Nanobody against a Pseudomonadota DNA repair protein: going through the mutations one candidate at a time

Target, a DNA repair protein from Pseudomonadota (possibly one domain of it): MNNVIEINGEKAVIAFDPEIQMLRGEFVGLNGGADFYAESVHALIEEGSKSLTVYLEMCREKGIEPRRKFSGRFNVRLDPDDHAAAVIAAAAAGKSLNEWIVRAIREAAE
Starting nanobody: DVQLVESGGGLVQPGGSLRLSCAASESIAIFNIMAWYRQGPGEQRELVAVIFRNGKTKYADSVKGRFTISRDNAKNMVYLLMSNLRPEDTAVYYCNRYRGEPWGQGTQVTVSS

This is the structural model for those sequences.
């Protein structure tokens, strides 16, 4: 993904925010708004490191779990036609629906 | 979700001042940007002012030089000091984290002579 960077071991999504005319970063593995803003990429990385530090310290002070936990289990709602197509594709590949979806997710996320 | 309660609105003459307050149900210190928005009659909600955790501020051109946003992270409060008010500042004012939901009820500001 072209808009994902890593700061101090944490992944963040970056985008331009036209309303305030700044670059915006947001950490995606955290339980809260550890977003950060700057006018250049170099400054954005610096602000991301500061924002992460402030966020983690505040979680520690408040007793808040800072990181999201991902169980690996979730539910999706699909159009019935898409659901049927996925079942057929999995069967054609010799995979369970779960295995086929896992592979599709991995490829899409690369 | 953070619950937000806006207060301090009212009826004021042109040129007057008001101080709006926003009380948050939980710590706002984890949010980098807190903001004030407003929605006038028949209009879309618009951004008025933002304040970053580090104290930096930005304002809509229509209020620049007249409004001052501030935040008190220890008290979970955000403020909007409005001065030299004009009839076009008439709106319901809302606070929130920048790009956040849900919205509070807001506080009505009416500027009329």
């Amino acid at each position: 993904m072209n808009n994902v960077i890593e700061i101090n071991g944490e992944k963040a999504v970056i985008a331009f925010d036209p309303e305030i005319q700044m670059l915006r970063g947001e950490f995606v593995g955290l339980n809260g708004g550890a977003d950060f803003y700057a006018e250049s990429v170099h400054a954005l990385i610096e602000e991301g490191s500061k924002s992460l530090t402030v966020y983690l310290e505040m979680c520690r002070e408040k007793g808040i779990e800072p990181r999201r936990k991902f169980s690996g289990r979730f539910n999706v709602r699909l159009d019935p036609d898409d659901h049927a197509a996925a079942v057929i594709a999995a069967a054609a590949a010799g995979k369970s629906l779960n295995e086929w979806i896992v592979r599709a997710i991995r490829e899409a996320a690369e | 979700d953070v619950q937000l309660v806006e207060s301090g609105g009212g009826l004021v003459q042109p040129g007057g001042s008001l101080r709006l307050s926003c009380a948050a149900s939980e710590s706002i210190a984890i949010f980098n940007i807190m903001a004030w928005y407003r929605q006038g009659p028949g209009e879309q909600r618009e951004l008025v002012a933002v304040i970053f955790r580090n104290g930096k501020t930005k304002y809509a051109d229509s209020v620049k030089g007249r409004f001052t946003i501030s935040r008190d992270n220890a008290k979970n409060m955000v403020y909007l000091l409005m001065s030299n008010l004009r009839p076009e500042d008439t709106a319901v004012y809302y606070c929130n984290r920048y790009r956040g939901e849900p919205w509070g009820q807001g506080t009505q500001v009416t500027v009329s002579s």

Residues are counted straight along each chain, so the nanobody numbers are not a standard antibody scheme. The site on the target combines helix residues (E47, K50, S51, V54, M58, K62), strand residues (D17, Q21, M22, F36, Y37) and loop residues (E19, I20, A34, D35, E39). It is a greasy surface dotted with acids.

In the starting nanobody, CDR1 lays A29 and I30 on target M58, with I30 also on Y55, and N32 and I33 on target Y37. In CDR2, F52 touches target M22 and Y37, R53 touches V54, and K58 hydrogen-bonds to the backbone of I20. In CDR3, Y98 hydrogen-bonds to target D17 and E19, and R99 forms a salt bridge with D17. Everything here, structures and effects alike, is computed; nothing was measured at the bench. Each candidate is compared with the parent sequence, meaning the best one so far.

The first candidate is I33F/R53S, one mutation in CDR1 and one in CDR2. When I33F/R53S is modeled, the complex with the target is strongly destabilized. I33 had been resting on target Y37 and R53 on V54, but the new pose is too uncertain to read contacts from. Serine is probably too short to replace arginine's reach, though the pair can't be separated. The parent sequence stays.

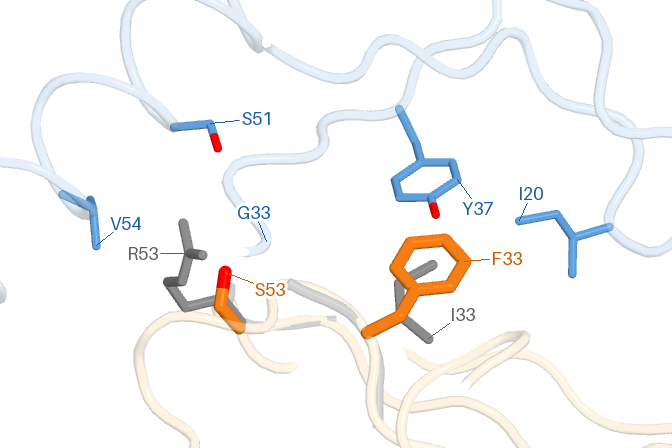
I33F/R53S laid onto the parent pose, with old side chains gray, new ones orange and target residues I20, G33, Y37, S51 and V54 blue. The close-ups each come from a single predicted structure, whose polar contacts are dashed; the description keeps to bonds found in a majority of the models.

Next is I30S, a single CDR1 mutation. If I30S goes ahead, the parent sequence is predicted to remain the better binder of the target. I30 sits against target Y55 and M58, and with serine the model gives no trustworthy placement. A small polar side chain likely gives up the greasy contact that isoleucine offers. The parent sequence is kept.

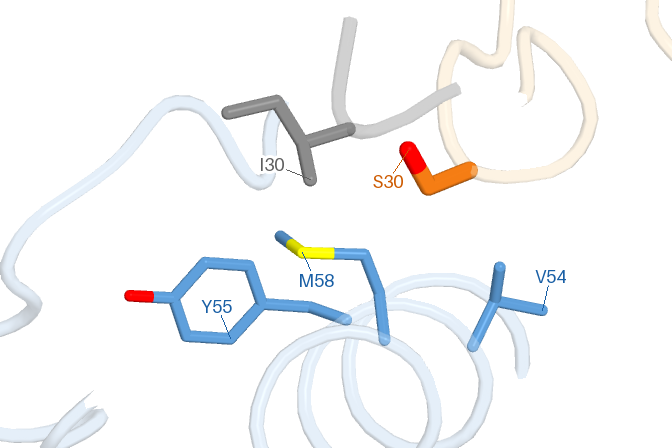
I30S beside target residues V54, Y55 and M58.

N32S/I33L changes two neighbors in CDR1. Basically, N32S/I33L is predicted to push binding upward. N32 had touched target D35 and Y37 and hydrogen-bonded to the backbone of D35; S32 instead touches F36 and hydrogen-bonds to the backbone of Y37. L33 stays on Y37. Nearby, A29 reaches V54, and I30 touches A34 while its backbone hydrogen-bonds to S51. Contacts from L47 to E19, F52 to Y37 and R53 to V54 disappear. The smaller serine may simply fit better here, but the two mutations came together. Both go into the new parent sequence.

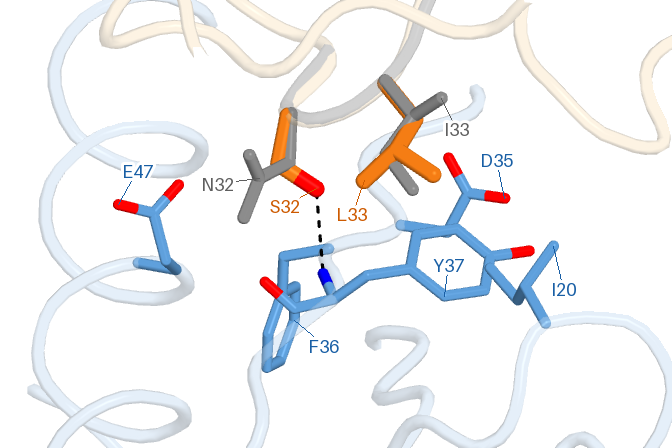
N32S/I33L in its new pose with the old binder laid over it, near target residues I20, D35, F36, Y37 and E47.

Now S27R/A29L/R53Y, two mutations in CDR1 and one in CDR2. Carrying S27R/A29L/R53Y, the binder is expected to attach to the target less firmly. R27 gains a salt bridge with target E61, but L29 loses the V54 contact that A29 had, and I30 comes off A34. In this parent, R53 pairs with target E47, lies on K50 and hydrogen-bonds to S51; Y53 only grazes the first two. Tyrosine has no charge to offer E47, which may be part of the loss. None of the three is carried forward.

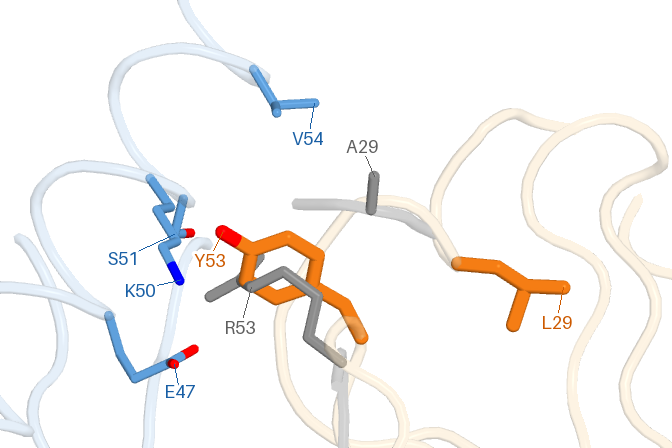
R53Y and A29L near target residues E47, K50, S51 and V54.

E26T/R53S takes one residue from CDR1 and one from CDR2. When E26T/R53S is modeled, the complex is again strongly destabilized. E26 had touched target M58 and paired with K62, while R53 held E47, K50 and S51. No reliable pose replaces them. Both mutations remove a charge that had an opposite partner, a plausible reason, though their shares are unknown. The parent sequence is unchanged.

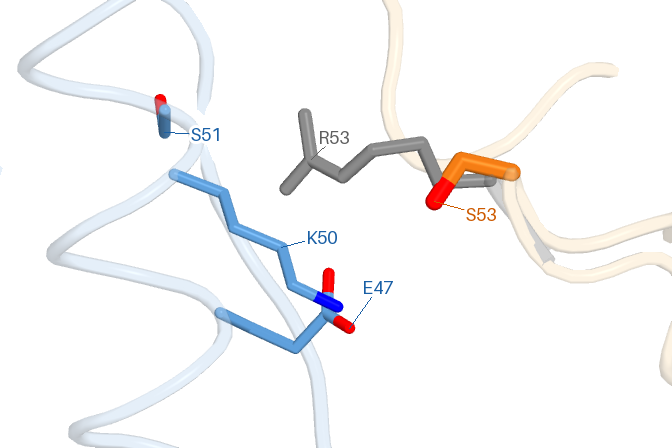
R53S beside target residues E47, K50 and S51.

S32R stands alone, in CDR1. If S32R goes ahead, the parent sequence is predicted to be much the better binder. S32 touches target F36 and hydrogen-bonds to the backbone of Y37; the arginine version has no dependable pose. Arginine is far larger than serine and probably doesn't fit, even with acids close by. S32 stays.

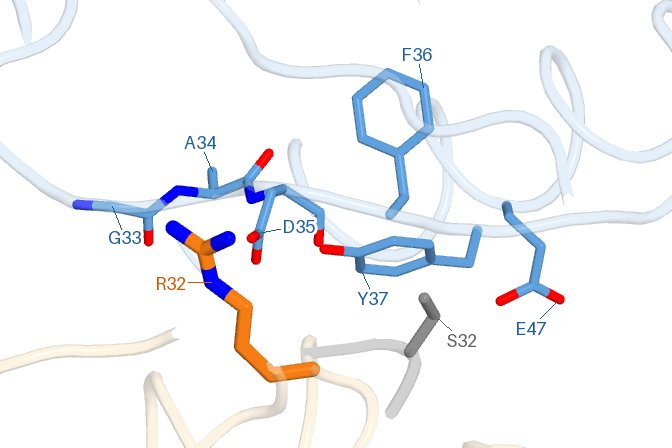
S32R laid onto the parent pose, near target residues G33, A34, D35, F36, Y37 and E47.

F31K/S32G/R53M is a triple, with two mutations in CDR1 and one in CDR2. Basically, F31K/S32G/R53M is predicted to push binding sharply downward. The parent has F31 on target G33, S32 on F36 and the Y37 backbone, and R53 on E47, K50 and S51. The new pose is too unsure to show what survives. Glycine can't make serine's side-chain hydrogen bond and methionine can't pair with E47, but the blame can't be divided. The parent sequence holds.

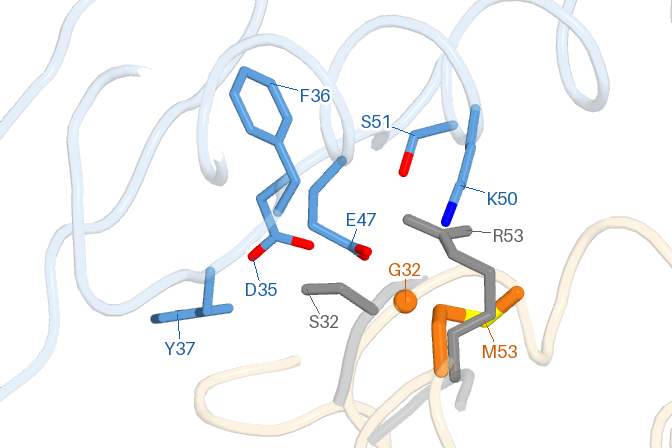
S32G and R53M laid onto the parent pose, near target residues D35, F36, Y37, E47, K50 and S51.

A29W/L33I makes two CDR1 mutations. Carrying A29W/L33I, the binder is expected to attach less firmly. Yet W29 still covers target V54, I33 still sits on Y37, and L47 picks up a contact with E19. The one recorded loss is the hydrogen bond from the I30 backbone to S51. That may matter, but the contacts don't really account for the result. The parent sequence stays.

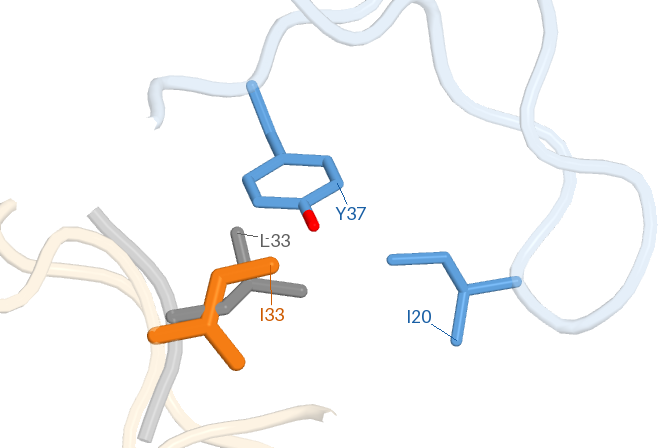
L33I beside target residues I20 and Y37.

R53G tests the CDR2 arginine by itself. When R53G is modeled, the complex with the target is strongly destabilized. Glycine has no side chain, so the salt bridge with target E47, the contact with K50 and the side-chain bonding to S51 have nothing to replace them, and no firm pose emerges. With no other mutation present, this loss belongs to position 53. R53 remains.

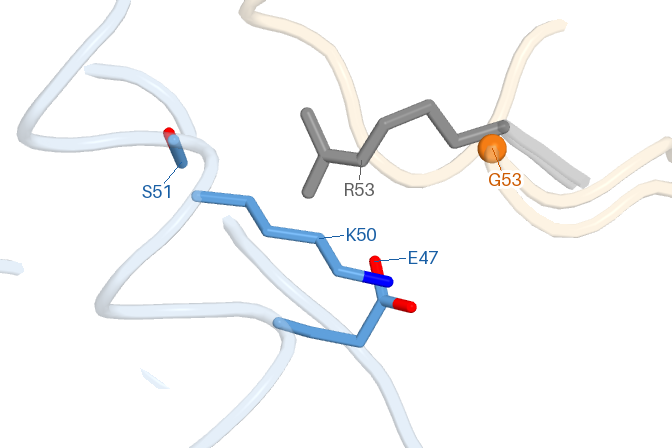
R53G beside target residues E47, K50 and S51.

S32N/L33I/K58Y joins two CDR1 mutations to one in CDR2. If S32N/L33I/K58Y goes ahead, the parent sequence is predicted to be the better binder by a wide margin. The parent uses S32 on target F36 and the Y37 backbone, L33 on Y37, and K58 on the backbone of I20. None of the replacements can be placed confidently. Tyrosine lacks lysine's positive charge, which may hurt on an acidic site, but the mutations aren't separated. The parent sequence is retained.

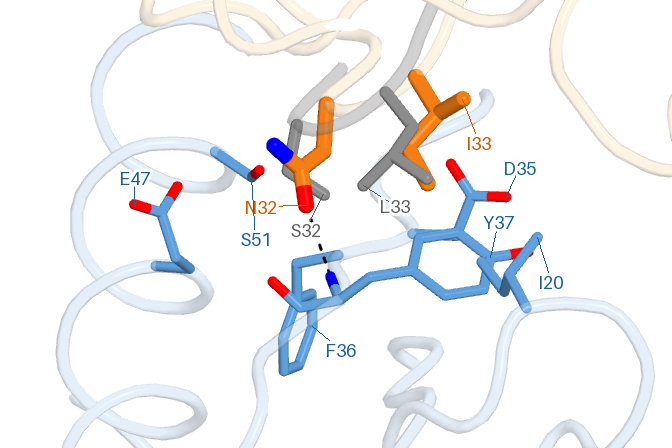
S32N and L33I near target residues I20, D35, F36, Y37, E47 and S51.

A29I/F31Y/T57A has two mutations in CDR1 and one in CDR2. Basically, A29I/F31Y/T57A is predicted to push binding upward. I29 keeps the contact with target V54, Y31 moves from G33 to A34, and position 57 has no steady contact before or after. S32 now also touches and hydrogen-bonds to E47, and K58 reaches M22. I30 gives up A34, Y55 and its backbone bond to S51. Isoleucine offers V54 a larger greasy surface than alanine, a possible contributor. All three mutations join the new parent sequence.

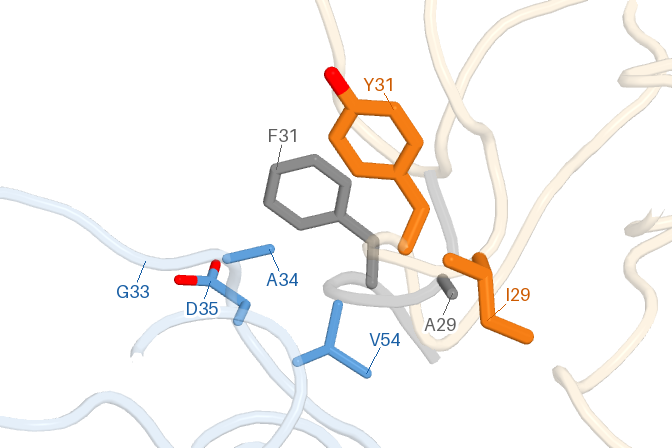
F31Y and A29I near target residues G33, A34, D35 and V54.

I29A/I30V/F52S spans CDR1 and CDR2. Carrying I29A/I30V/F52S, the binder is expected to attach with about equal firmness. A29 only grazes target V54, V30 stays on it, S52 drops F52's contacts with M22 and A38, and Y31 leaves A34. Against that, E26 pairs with K62, L47 touches E19 and V50 touches I20. Gains and losses may roughly cancel. With no clear advantage, the parent sequence stays.

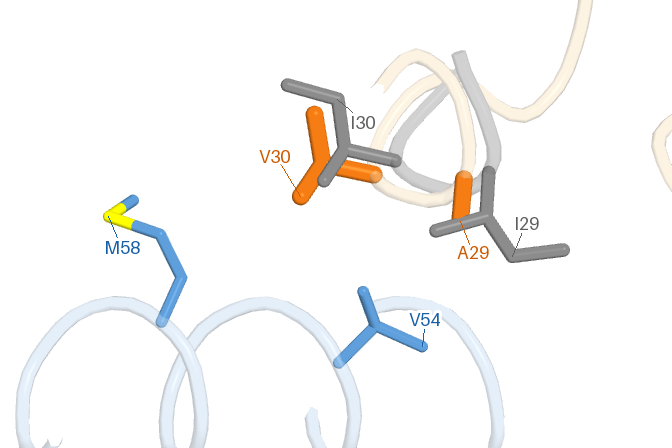
I30V and I29A beside target residues V54 and M58.

V50W/R53K/K58Y puts three mutations in CDR2. When V50W/R53K/K58Y is modeled, the complex is strongly destabilized and the pose shifts. W50 gains target I20, but K53 and Y58 hold nothing steadily. That ends R53's links to E47 and S51, and K58's to E39, M22 and the I20 backbone. S32 also loses F36 and the Y37 backbone, and Y31 loses A34. New contacts from E26 to K62, L47 to E19 and R99 to R24 don't compensate. Losing the charge pairs is a likely factor, shared among three mutations. The parent sequence is kept.

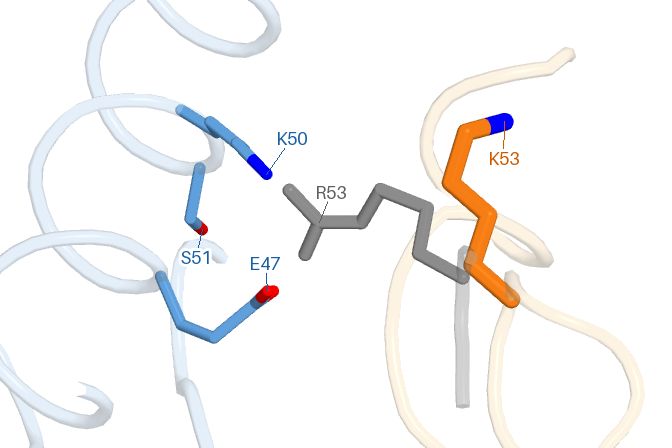
R53K beside target residues E47, K50 and S51.

L33I/V50I/Y98F touches all three CDRs. If L33I/V50I/Y98F goes ahead, the parent sequence is predicted to be far the better binder. I33 stays on target Y37 and I50 gains I20. F98 keeps I20 and Y37 but loses its contact with D17 and the hydrogen bonds to D17 and E19, as expected without tyrosine's hydroxyl. I30 also leaves V54, S32 leaves F36, and Y31 trades A34 for V54. The hydroxyl is a reasonable suspect, not a proven one. Nothing is carried over.

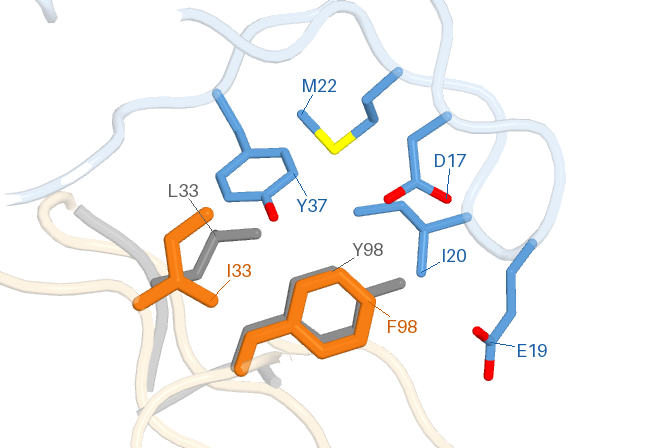
Y98F and L33I near target residues D17, E19, I20, M22 and Y37.

I30G/S32N is a CDR1 pair. Basically, I30G/S32N is predicted to push binding downward. N32 keeps every contact S32 had with target F36, Y37 and E47, while G30 merely brushes V54, where I30 had sat firmly. E26 to K62 and L47 to E19 appear, without rescuing it. The missing greasy side chain at 30 is the likelier cause, though not isolated. The parent sequence stays.

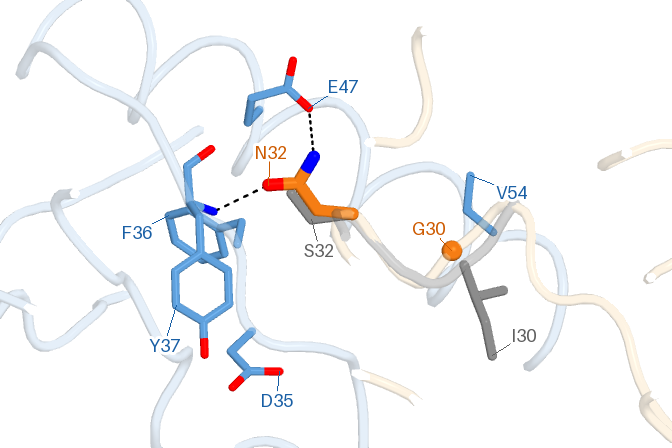
S32N and I30G near target residues D35, F36, Y37, E47 and V54.

S32E/R53K/Y98F places one mutation in each CDR. Carrying S32E/R53K/Y98F, the binder is expected to attach much less firmly. E32 sits near target E47, acid against acid, and touches D35 and Y37. K53 only brushes V54, F98 keeps its packing but not its hydrogen bonds, and K58 loses its salt bridge with E39. I30 swaps V54 for Y55 and M58, and Y31 swaps A34 for G33. Charge repulsion at 32 probably contributes, among other losses. The parent sequence is unchanged.

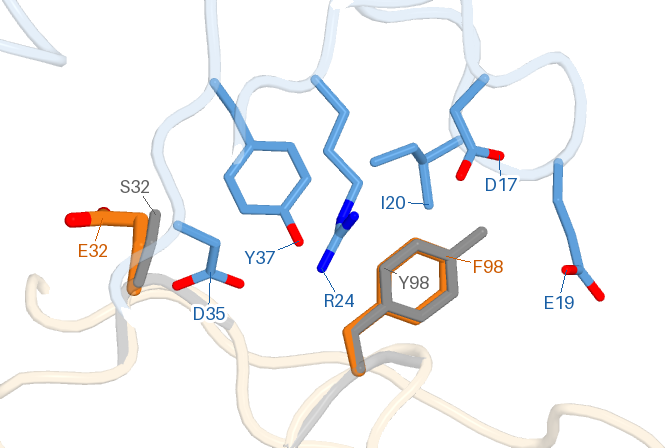
Y98F and S32E in the new pose with the old binder laid over it, near target residues D17, E19, I20, R24, D35 and Y37.

F52T is a lone CDR2 mutation. When F52T is modeled, the complex with the target is stabilized. F52 had covered target M22 and A38, and T52 barely meets M22. Elsewhere, E26 pairs with K62, L47 touches E19 and V50 touches I20. The smaller side chain may let its neighbors settle better than the bulky ring did. F52T enters the new parent sequence.

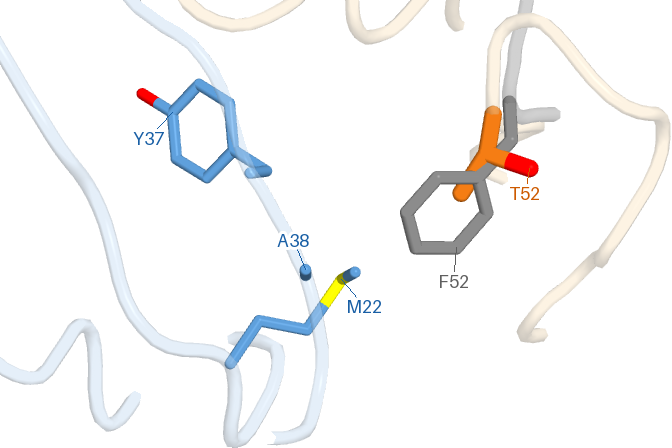
F52T beside target residues M22, Y37 and A38.

S32N/L33M returns to CDR1. If S32N/L33M goes ahead, the parent sequence is predicted to remain the better binder. M33 keeps target M22 and Y37. N32 still bonds to E47 and touches F36 and Y37, but loses the hydrogen bond to the Y37 backbone. I29 comes off V54 and R53 off K50, while N54 gains a bond to E47. Asparagine's larger size may suit this spot less well, but the pair isn't separated. The parent sequence stands.

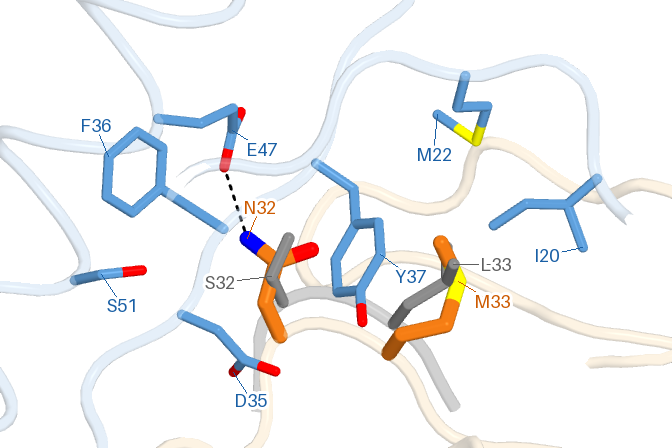
S32N and L33M near target residues I20, M22, D35, F36, Y37, E47 and S51.

That leaves the F52T candidate as the overall best. It carries A29I, F31Y, N32S, I33L, F52T and T57A, and is predicted to be far better than the start, with moderate confidence in its interface. Whether it really binds is unknown.
Best nanobody: DVQLVESGGGLVQPGGSLRLSCAASESIIIYSLMAWYRQGPGEQRELVAVITRNGKAKYADSVKGRFTISRDNAKNMVYLLMSNLRPEDTAVYYCNRYRGEPWGQGTQVTVSS

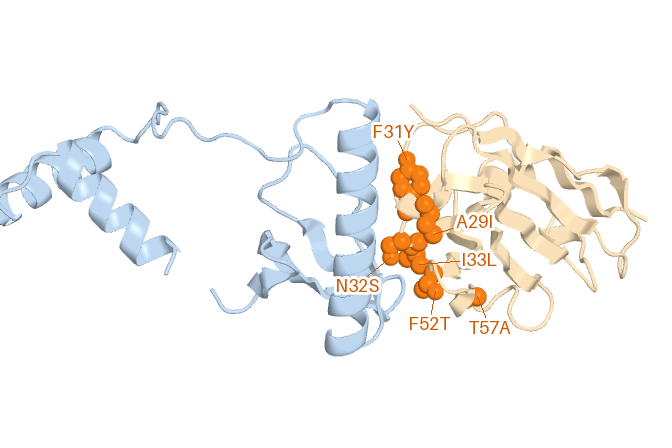
The whole final complex, target pale blue and nanobody pale orange, with the side chains that differ from the start as orange spheres.

So what does this target want from a binder? The predictions favor arginine at 53 most clearly: it answers target E47 and S51, glycine alone is costly, and no candidate with S, Y, M or K there improves. Position 30 favors a greasy side chain against V54; serine alone hurts, glycine hurts in a pair, and valine appears in a candidate that breaks even. Position 32 favors a small serine near F36, Y37 and E47. Arginine alone is poor there, and N, G and E only appear in losing combinations once serine is in place.

Other lessons are softer because mutations came together. Leucine at 33 suits Y37 and M22, and isoleucine at 29 suits V54, but neither was isolated. Keep Y98 for D17 and E19, and K58 for E39 and the I20 backbone; every candidate replacing either does much worse, always alongside other mutations. E26, facing K62, also looks worth keeping. At 52, threonine beats phenylalanine on its own, so more greasy bulk isn't always better. K56, paired with E39, and R99, paired with D17 and E19, fit the same pattern but were never varied. In short, the predictions favor positive charge and hydroxyls facing the target's acids and greasy side chains over V54 and Y37, and they warn against bulk or negative charge at 32 and against losing the arginine at 53.